# Designing a nanobody against a fish cystatin domain-containing protein

The target is a cystatin domain-containing protein from the fish suborder Cyprinodontoidei.

Target sequence: RMDVPEGTWSDVKFVTDNIQELCDKVKLKVEEKTQKDFKEYKAVFYRVLDMLVLHYVIKVYVGGEYLHLWVIQSASTGELIIQLMGVQQHHKWDDPLKPF

Starting binder, a nanobody (VHH): DVQLVESGGGLVQAGGSLRLSCAASGFTLSSYNVYWGRQAPGKGREWVSGIQAGDGITAYASSVKGRFTISRDNAKNTLYLQMNNLKPEDTALYYCARQDPKSDAGGPSYWGQGTQVTVSS

Backbone model:
Amino acid sequence: RMDVPEGTWSDVKFVTDNIQELCDKVKLKVEEKTQKDFKEYKAVFYRVLDMLVLHYVIKVYVGGEYLHLWVIQSASTGELIIQLMGVQQHHKWDDPLKPF
Amino acid sequence: DVQLVESGGGLVQAGGSLRLSCAASGFTLSSYNVYWGRQAPGKGREWVSGIQAGDGITAYASSVKGRFTISRDNAKNTLYLQMNNLKPEDTALYYCARQDPKSDAGGPSYWGQGTQVTVSS
Repeated sequence: RMDVPEGTWSDVKFVTDNIQELCDKVKLKVEEKTQKDFKEYKAVFYRVLDMLVLHYVIKVYVGGEYLHLWVIQSASTGELIIQLMGVQQHHKWDDPLKPF
Repeated sequence: DVQLVESGGGLVQAGGSLRLSCAASGFTLSSYNVYWGRQAPGKGREWVSGIQAGDGITAYASSVKGRFTISRDNAKNTLYLQMNNLKPEDTALYYCARQDPKSDAGGPSYWGQGTQVTVSS
């Protein structure tokens, strides 16, 4: 598990279509890790860290609560690779979106 | 000192429209991320629409895109939500929230008490 320094991450931003697409691409892995089938699965906020790879922490609405996802987007040999690095469950709408 | 007061809720038939207002005091709306959320009975709070600090970029939950329009009047320090083509599933307590966009305060610190919207079929 990678620890990322505070203060290098962006401010909180509202969802874009690209962020929802990232979440959709990792949805099956999220469901595997949590052992749930999410009928509602809507990204709302994110923060990004642009270093050697792009790191995202993303708050996702799932009906009764929120998930925080850590997703990495990298390019290798010209291909875009998207990886789910972690999932936190049982967040509230007003929980801070902190890197983990 | 910071206060958010919602108004404009009510009872409306499906297909109707309402305009919600959120009067802000104690801070400048354009300096913070501001948004509308809603909570239906027995459900968690759902983010509906927001305006980002500074540049004023708007965003919408997919369930309301094309029907709801968020706007901000900086001179009146007031946030609005125009809700058109209302559906029974839009029934909820609607509240506005201020969110500090900086990294250490990523969740909202202030929100109003809300205004009830009830959409009858």

Numbering is sequential along each chain, with no antibody scheme. The site on the target combines strand residues, including V44, F45 and Y66, with loops around F14 and W93. All structures here are computed, and every effect on binding is a judgement drawn from a predicted interface, not a measurement.

Each round makes replacements in the parent, the best design so far.

1. The first round combines K to Y at position 102 with P to H at position 108, both in CDR3. K102 has no lasting target contact, while P108 rests against target W93 and D94. Introducing the pair lowers predicted affinity. Neither new residue holds a contact, and binder W111 loses target W93. Lost proline packing is a plausible cause, but the two replacements are not tested separately.

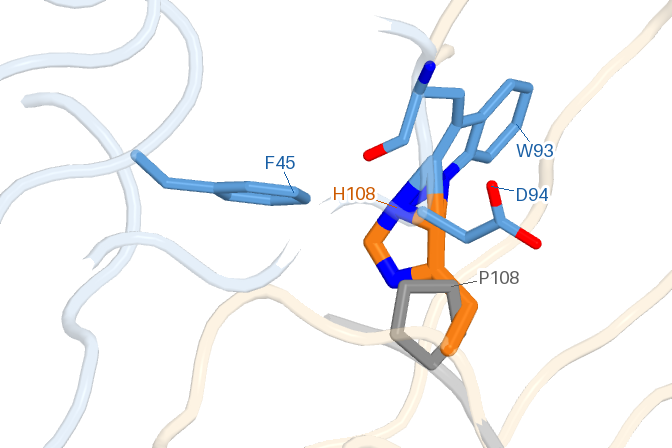
P to H at position 108 near target W93 and D94, with the old side chain gray, the new one orange and target residues blue. In every panel, a dashed line is a polar contact in that particular model; only those that persist from model to model count as bonds in the text.

2. Next comes G to L at position 50, where the CDR2 glycine just grazes target F14. The modelled interaction loses much of the parent's strength. No reliable pose emerges, perhaps because leucine needs room that this spot lacks.

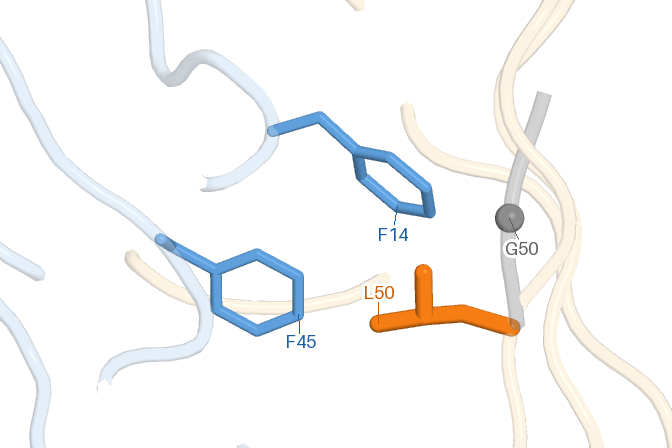
G to L at position 50, with target F14 and F45.

3. Q to N at position 52 shortens a CDR2 side chain that lies against target F14 and hydrogen-bonds to its backbone. This makes for a much worse predicted binder. The variant cannot be placed with confidence. Asparagine keeps the amide but may not reach the same partner.

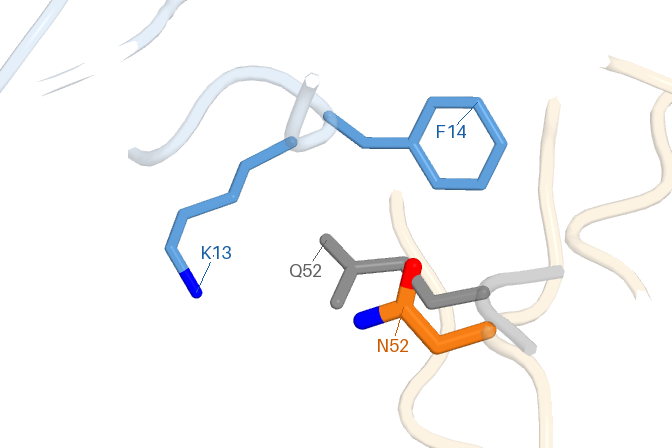
Q to N at position 52, with target K13 and F14.

4. A to S at position 105 adds a hydroxyl to a CDR3 residue with no stable target contact. The parent is expected to remain the better binder. The serine brushes target V12, P96 and L97, but binder W111 loses target W93, which may outweigh such light contacts.

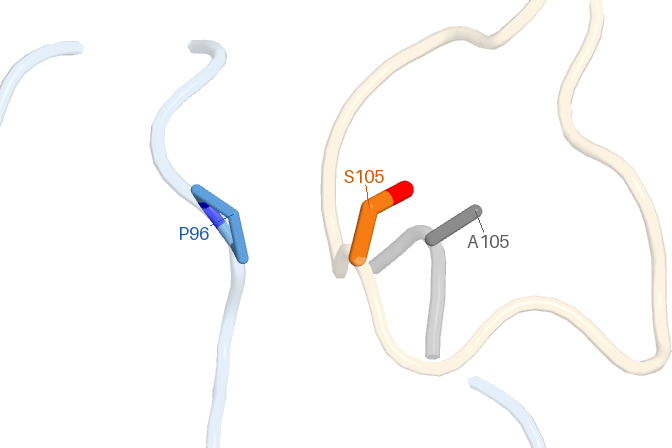
A to S at position 105, with target P96.

5. Q to T at position 52 puts a short, branched side chain in place of the glutamine bonded to target F14. The prediction is a large impairment. There is no dependable pose, and threonine probably cannot reproduce glutamine's fit.

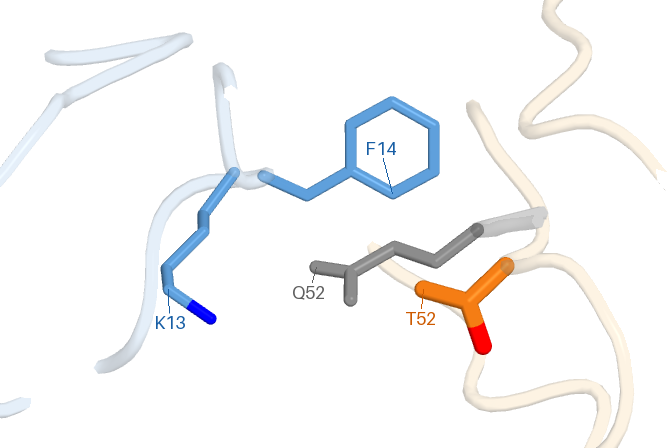
Q to T at position 52, with target K13 and F14.

6. S to D at position 103 adds a negative charge at a CDR3 position without a regular target partner. Introducing it lowers computed affinity. The aspartate skims target V12, while binder N33 and Q52 lose their hydrogen bonds to the backbone of target V12 and F14. Those losses probably explain the decline.

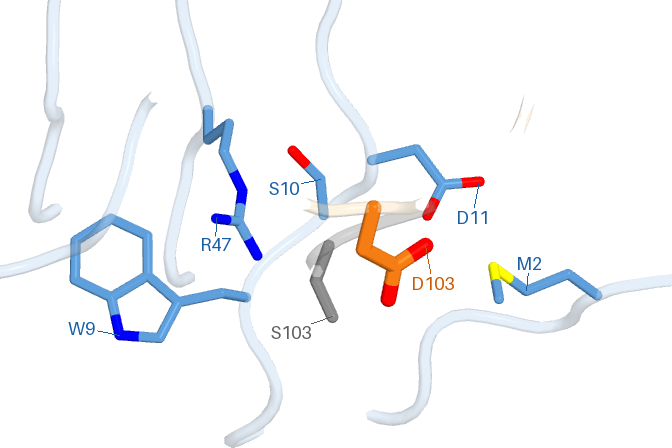
S to D at position 103, with target S10, D11 and R47.

7. Q to D at position 99 puts a shorter, acidic residue at another CDR3 position with no lasting contact. The predicted interaction gains strength, and this variant becomes the parent. D99 itself only grazes target V12, but binder D104 gains a salt bridge with target R47, and binder G106 gains a backbone-to-backbone hydrogen bond with target L97. The benefit seems indirect, perhaps through a better arrangement of CDR3.

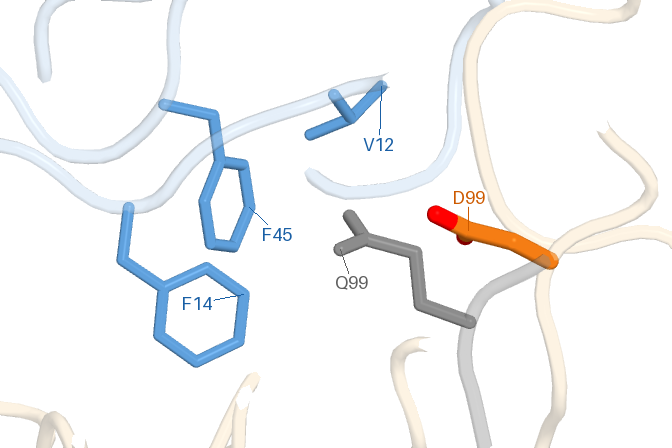
Q to D at position 99, with target V12, F14 and F45.

8. This round pairs Y to V at position 35 with Q to W at position 52. Y35, in CDR1, sits against target F14, F45 and W93, and Q52 bonds to target F14. Together they make for a much worse predicted binder, with no trustworthy pose. Lost aromatic packing, crowding by tryptophan or both could be responsible.

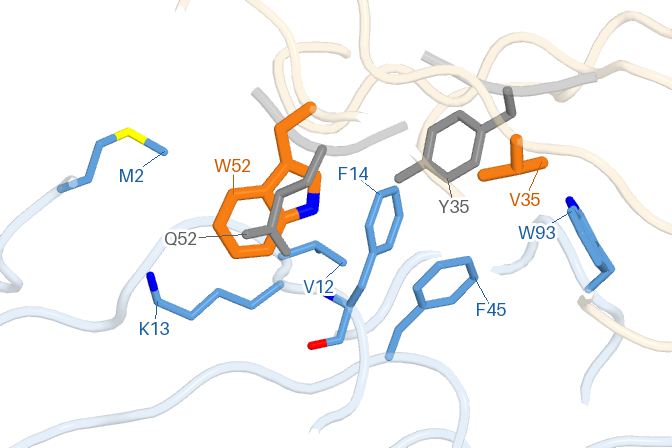
Y to V at position 35 and Q to W at position 52, with target F14, F45 and W93.

9. A to G at position 53 comes with A to S at position 105. A53, in CDR2, has no stable contact, while A105 now lightly touches target P96, L97 and K98. The variant is expected to outperform the parent, and both replacements carry forward. G53 still has no regular partner and S105 brushes only P96 and K98, so the contacts do not explain the gain. The serine alone fares worse on the earlier parent in round 4, and neither replacement can take sole credit here.

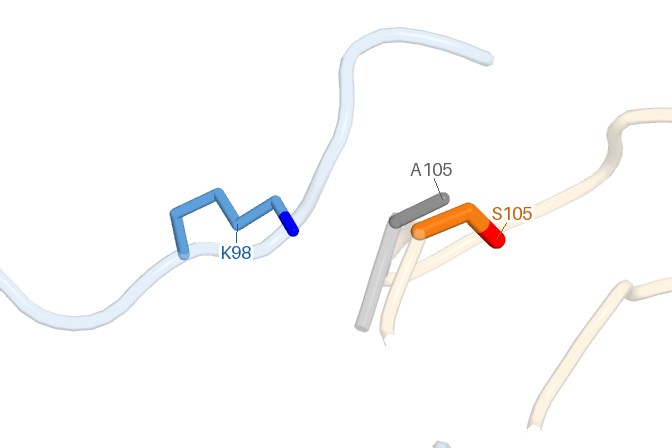
A to S at position 105, with target K98.

10. Q to Y at position 52 places an aromatic ring where glutamine meets target F14 and its backbone. The computed verdict is a large impairment. Tyrosine keeps both contacts and adds target K13, and the binder framework gains contacts too. However, binder N33 loses target V12 and F14, and binder R45 loses a salt bridge with target D94. Accommodating the ring seems to cost more than it brings.

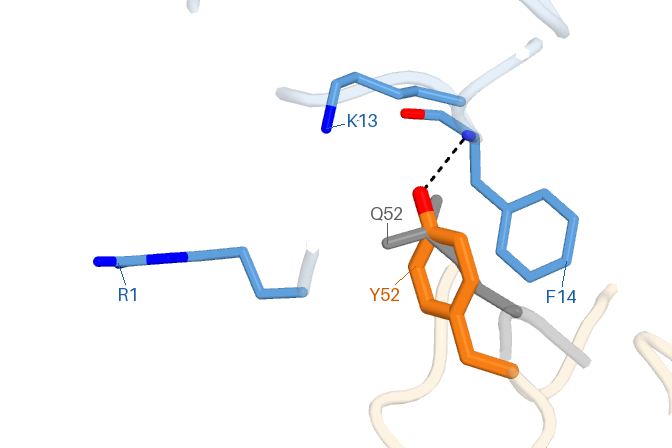
Q to Y at position 52, with target R1, K13 and F14.

11. D to M at position 99 exchanges the aspartate grazing target V12 for a longer, nonpolar residue. Introducing it sharply lowers predicted affinity. Methionine nestles against target V12, F14 and F45, but the pose shifts. Despite new framework contacts, binder Q52, D104 and G106 lose their polar bonds to target F14, R47 and L97, respectively. The added packing apparently cannot compensate.

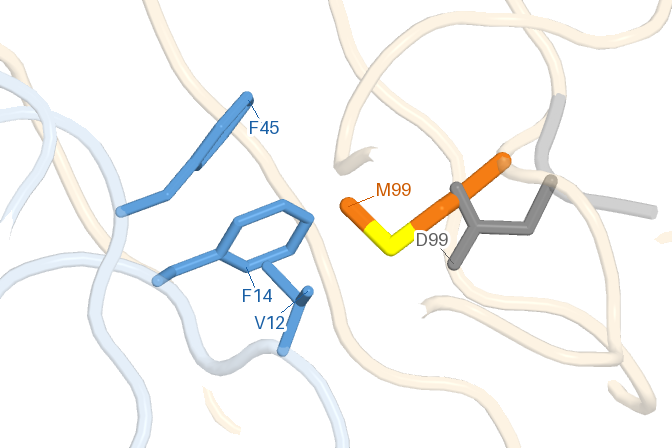
D to M at position 99, with the old binder laid onto the new pose beside target V12, F14 and F45.

12. D to Q at position 55 accompanies S to A at position 105. D55, in CDR2, has no lasting contact, and S105 skims target P96 and K98. The modelled interaction is much weaker than the parent's. Q55 finds no stable partner, while A105 rests on target P96 and forms a backbone hydrogen bond with target L97. These contacts do not account for the loss, and neither replacement is isolated.

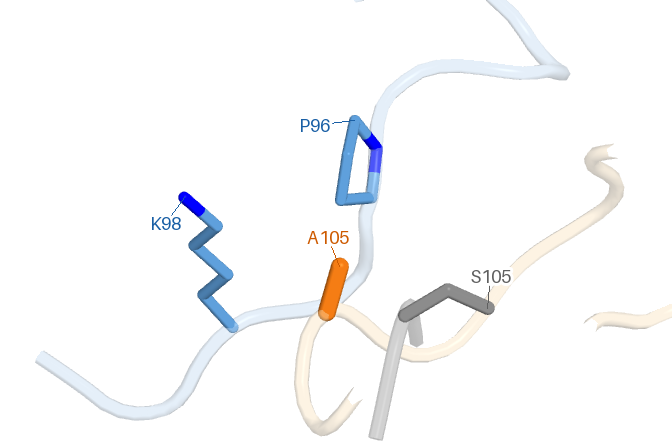
S to A at position 105, with target P96 and K98.

13. The next pair is N to Y at position 33 and D to Y at position 99. N33, in CDR1, bonds to the backbone of target V12 and leans on target F14, while D99 just reaches V12. They make for a much worse predicted binder. The pose is uncertain, possibly because two large rings crowd the same target loop.

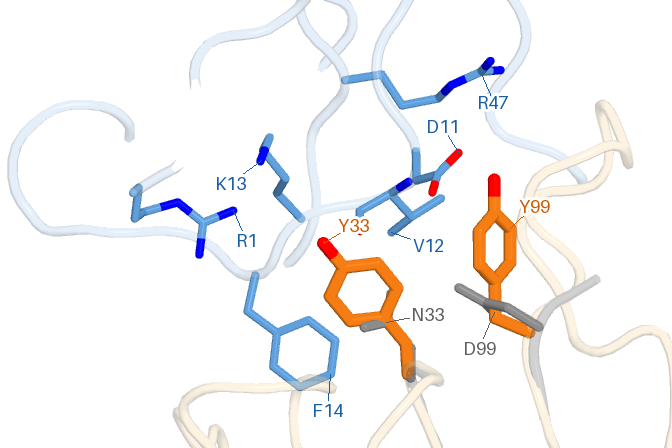
N to Y at position 33 and D to Y at position 99, laid onto the parent's pose beside target V12, K13 and F14.

14. S to P at position 105 comes with G to S at position 106. S105 brushes target P96 and K98, and G106 shares a backbone hydrogen bond with target L97. The parent is expected to stay the better binder. P105 contacts target D11 and R47 and hydrogen-bonds to target V12 and R47, while S106 keeps the L97 bond and adds packing. Yet binder D104 loses its salt bridge with target R47, which may matter more than these additions.

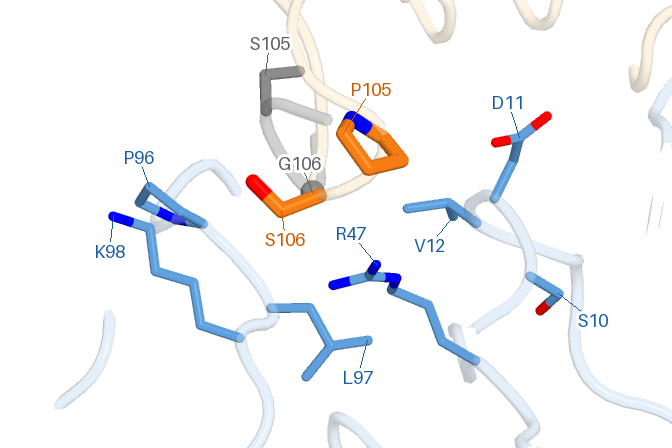
S to P at position 105 and G to S at position 106, with target D11, V12, R47, P96 and L97.

15. Q to S at position 52 offers a small hydroxyl in place of the amide bonded to target F14. The prediction is a probable impairment. Serine still lies against F14 but lacks the hydrogen bond, presumably because it is too short.

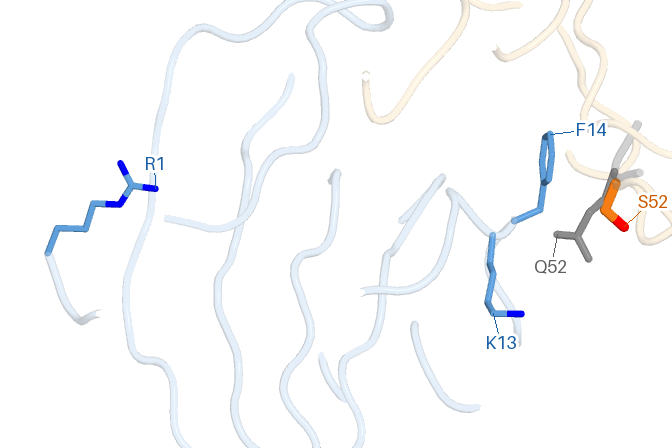
Q to S at position 52, with target R1, K13 and F14.

16. I to F at position 51 is combined with D to T at position 104. I51, in CDR2, grazes target F14, and D104 pairs with target R47. Introducing both greatly lowers predicted affinity, and no reliable pose results. Neutral threonine cannot form the salt bridge, but the larger phenylalanine may also disturb CDR2.

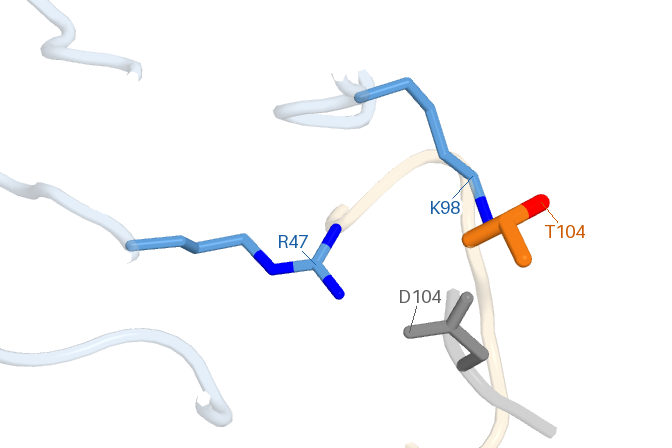
D to T at position 104, laid onto the parent's pose beside target R47 and K98.

The best design overall comes from round 9 and is predicted to bind far better than the starting nanobody. It carries A to G at position 53, Q to D at position 99 and A to S at position 105.

Final sequence: DVQLVESGGGLVQAGGSLRLSCAASGFTLSSYNVYWGRQAPGKGREWVSGIQGGDGITAYASSVKGRFTISRDNAKNTLYLQMNNLKPEDTALYYCARDDPKSDSGGPSYWGQGTQVTVSS

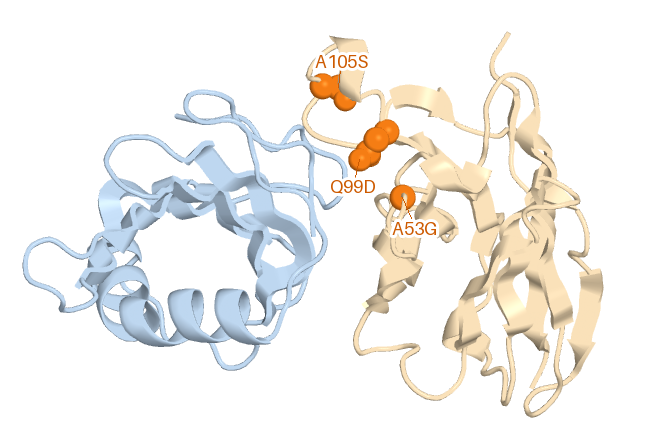
The final complex, with the target pale blue, the binder pale orange and the side chains that differ from the start as orange spheres.

The predictions favor a binder that covers the target's aromatic residues with rings of its own. Binder Y35 meets target F14, F45 and W93, binder W47 meets target V44, F45 and W93, and binder P108 and W111 lie against target W93 and D94. Small residues, binder G50 and A59, sit beside target F14.

Around this packing, they favor well-placed polar groups. The amides of binder N33 and Q52 bond to the target backbone at V12 and F14, and glutamine surpasses every alternative tried at position 52. Binder R45 and D104 form salt bridges with target D94 and R47, while the backbone of binder G106 pairs with target L97. At binder position 99, aspartate is preferred to glutamine or methionine despite its slight contact.

The predictions argue against added bulk at binder positions 50, 52 and 99, against shortening Q52, and against gaining contacts at the expense of these hydrogen bonds and salt bridges.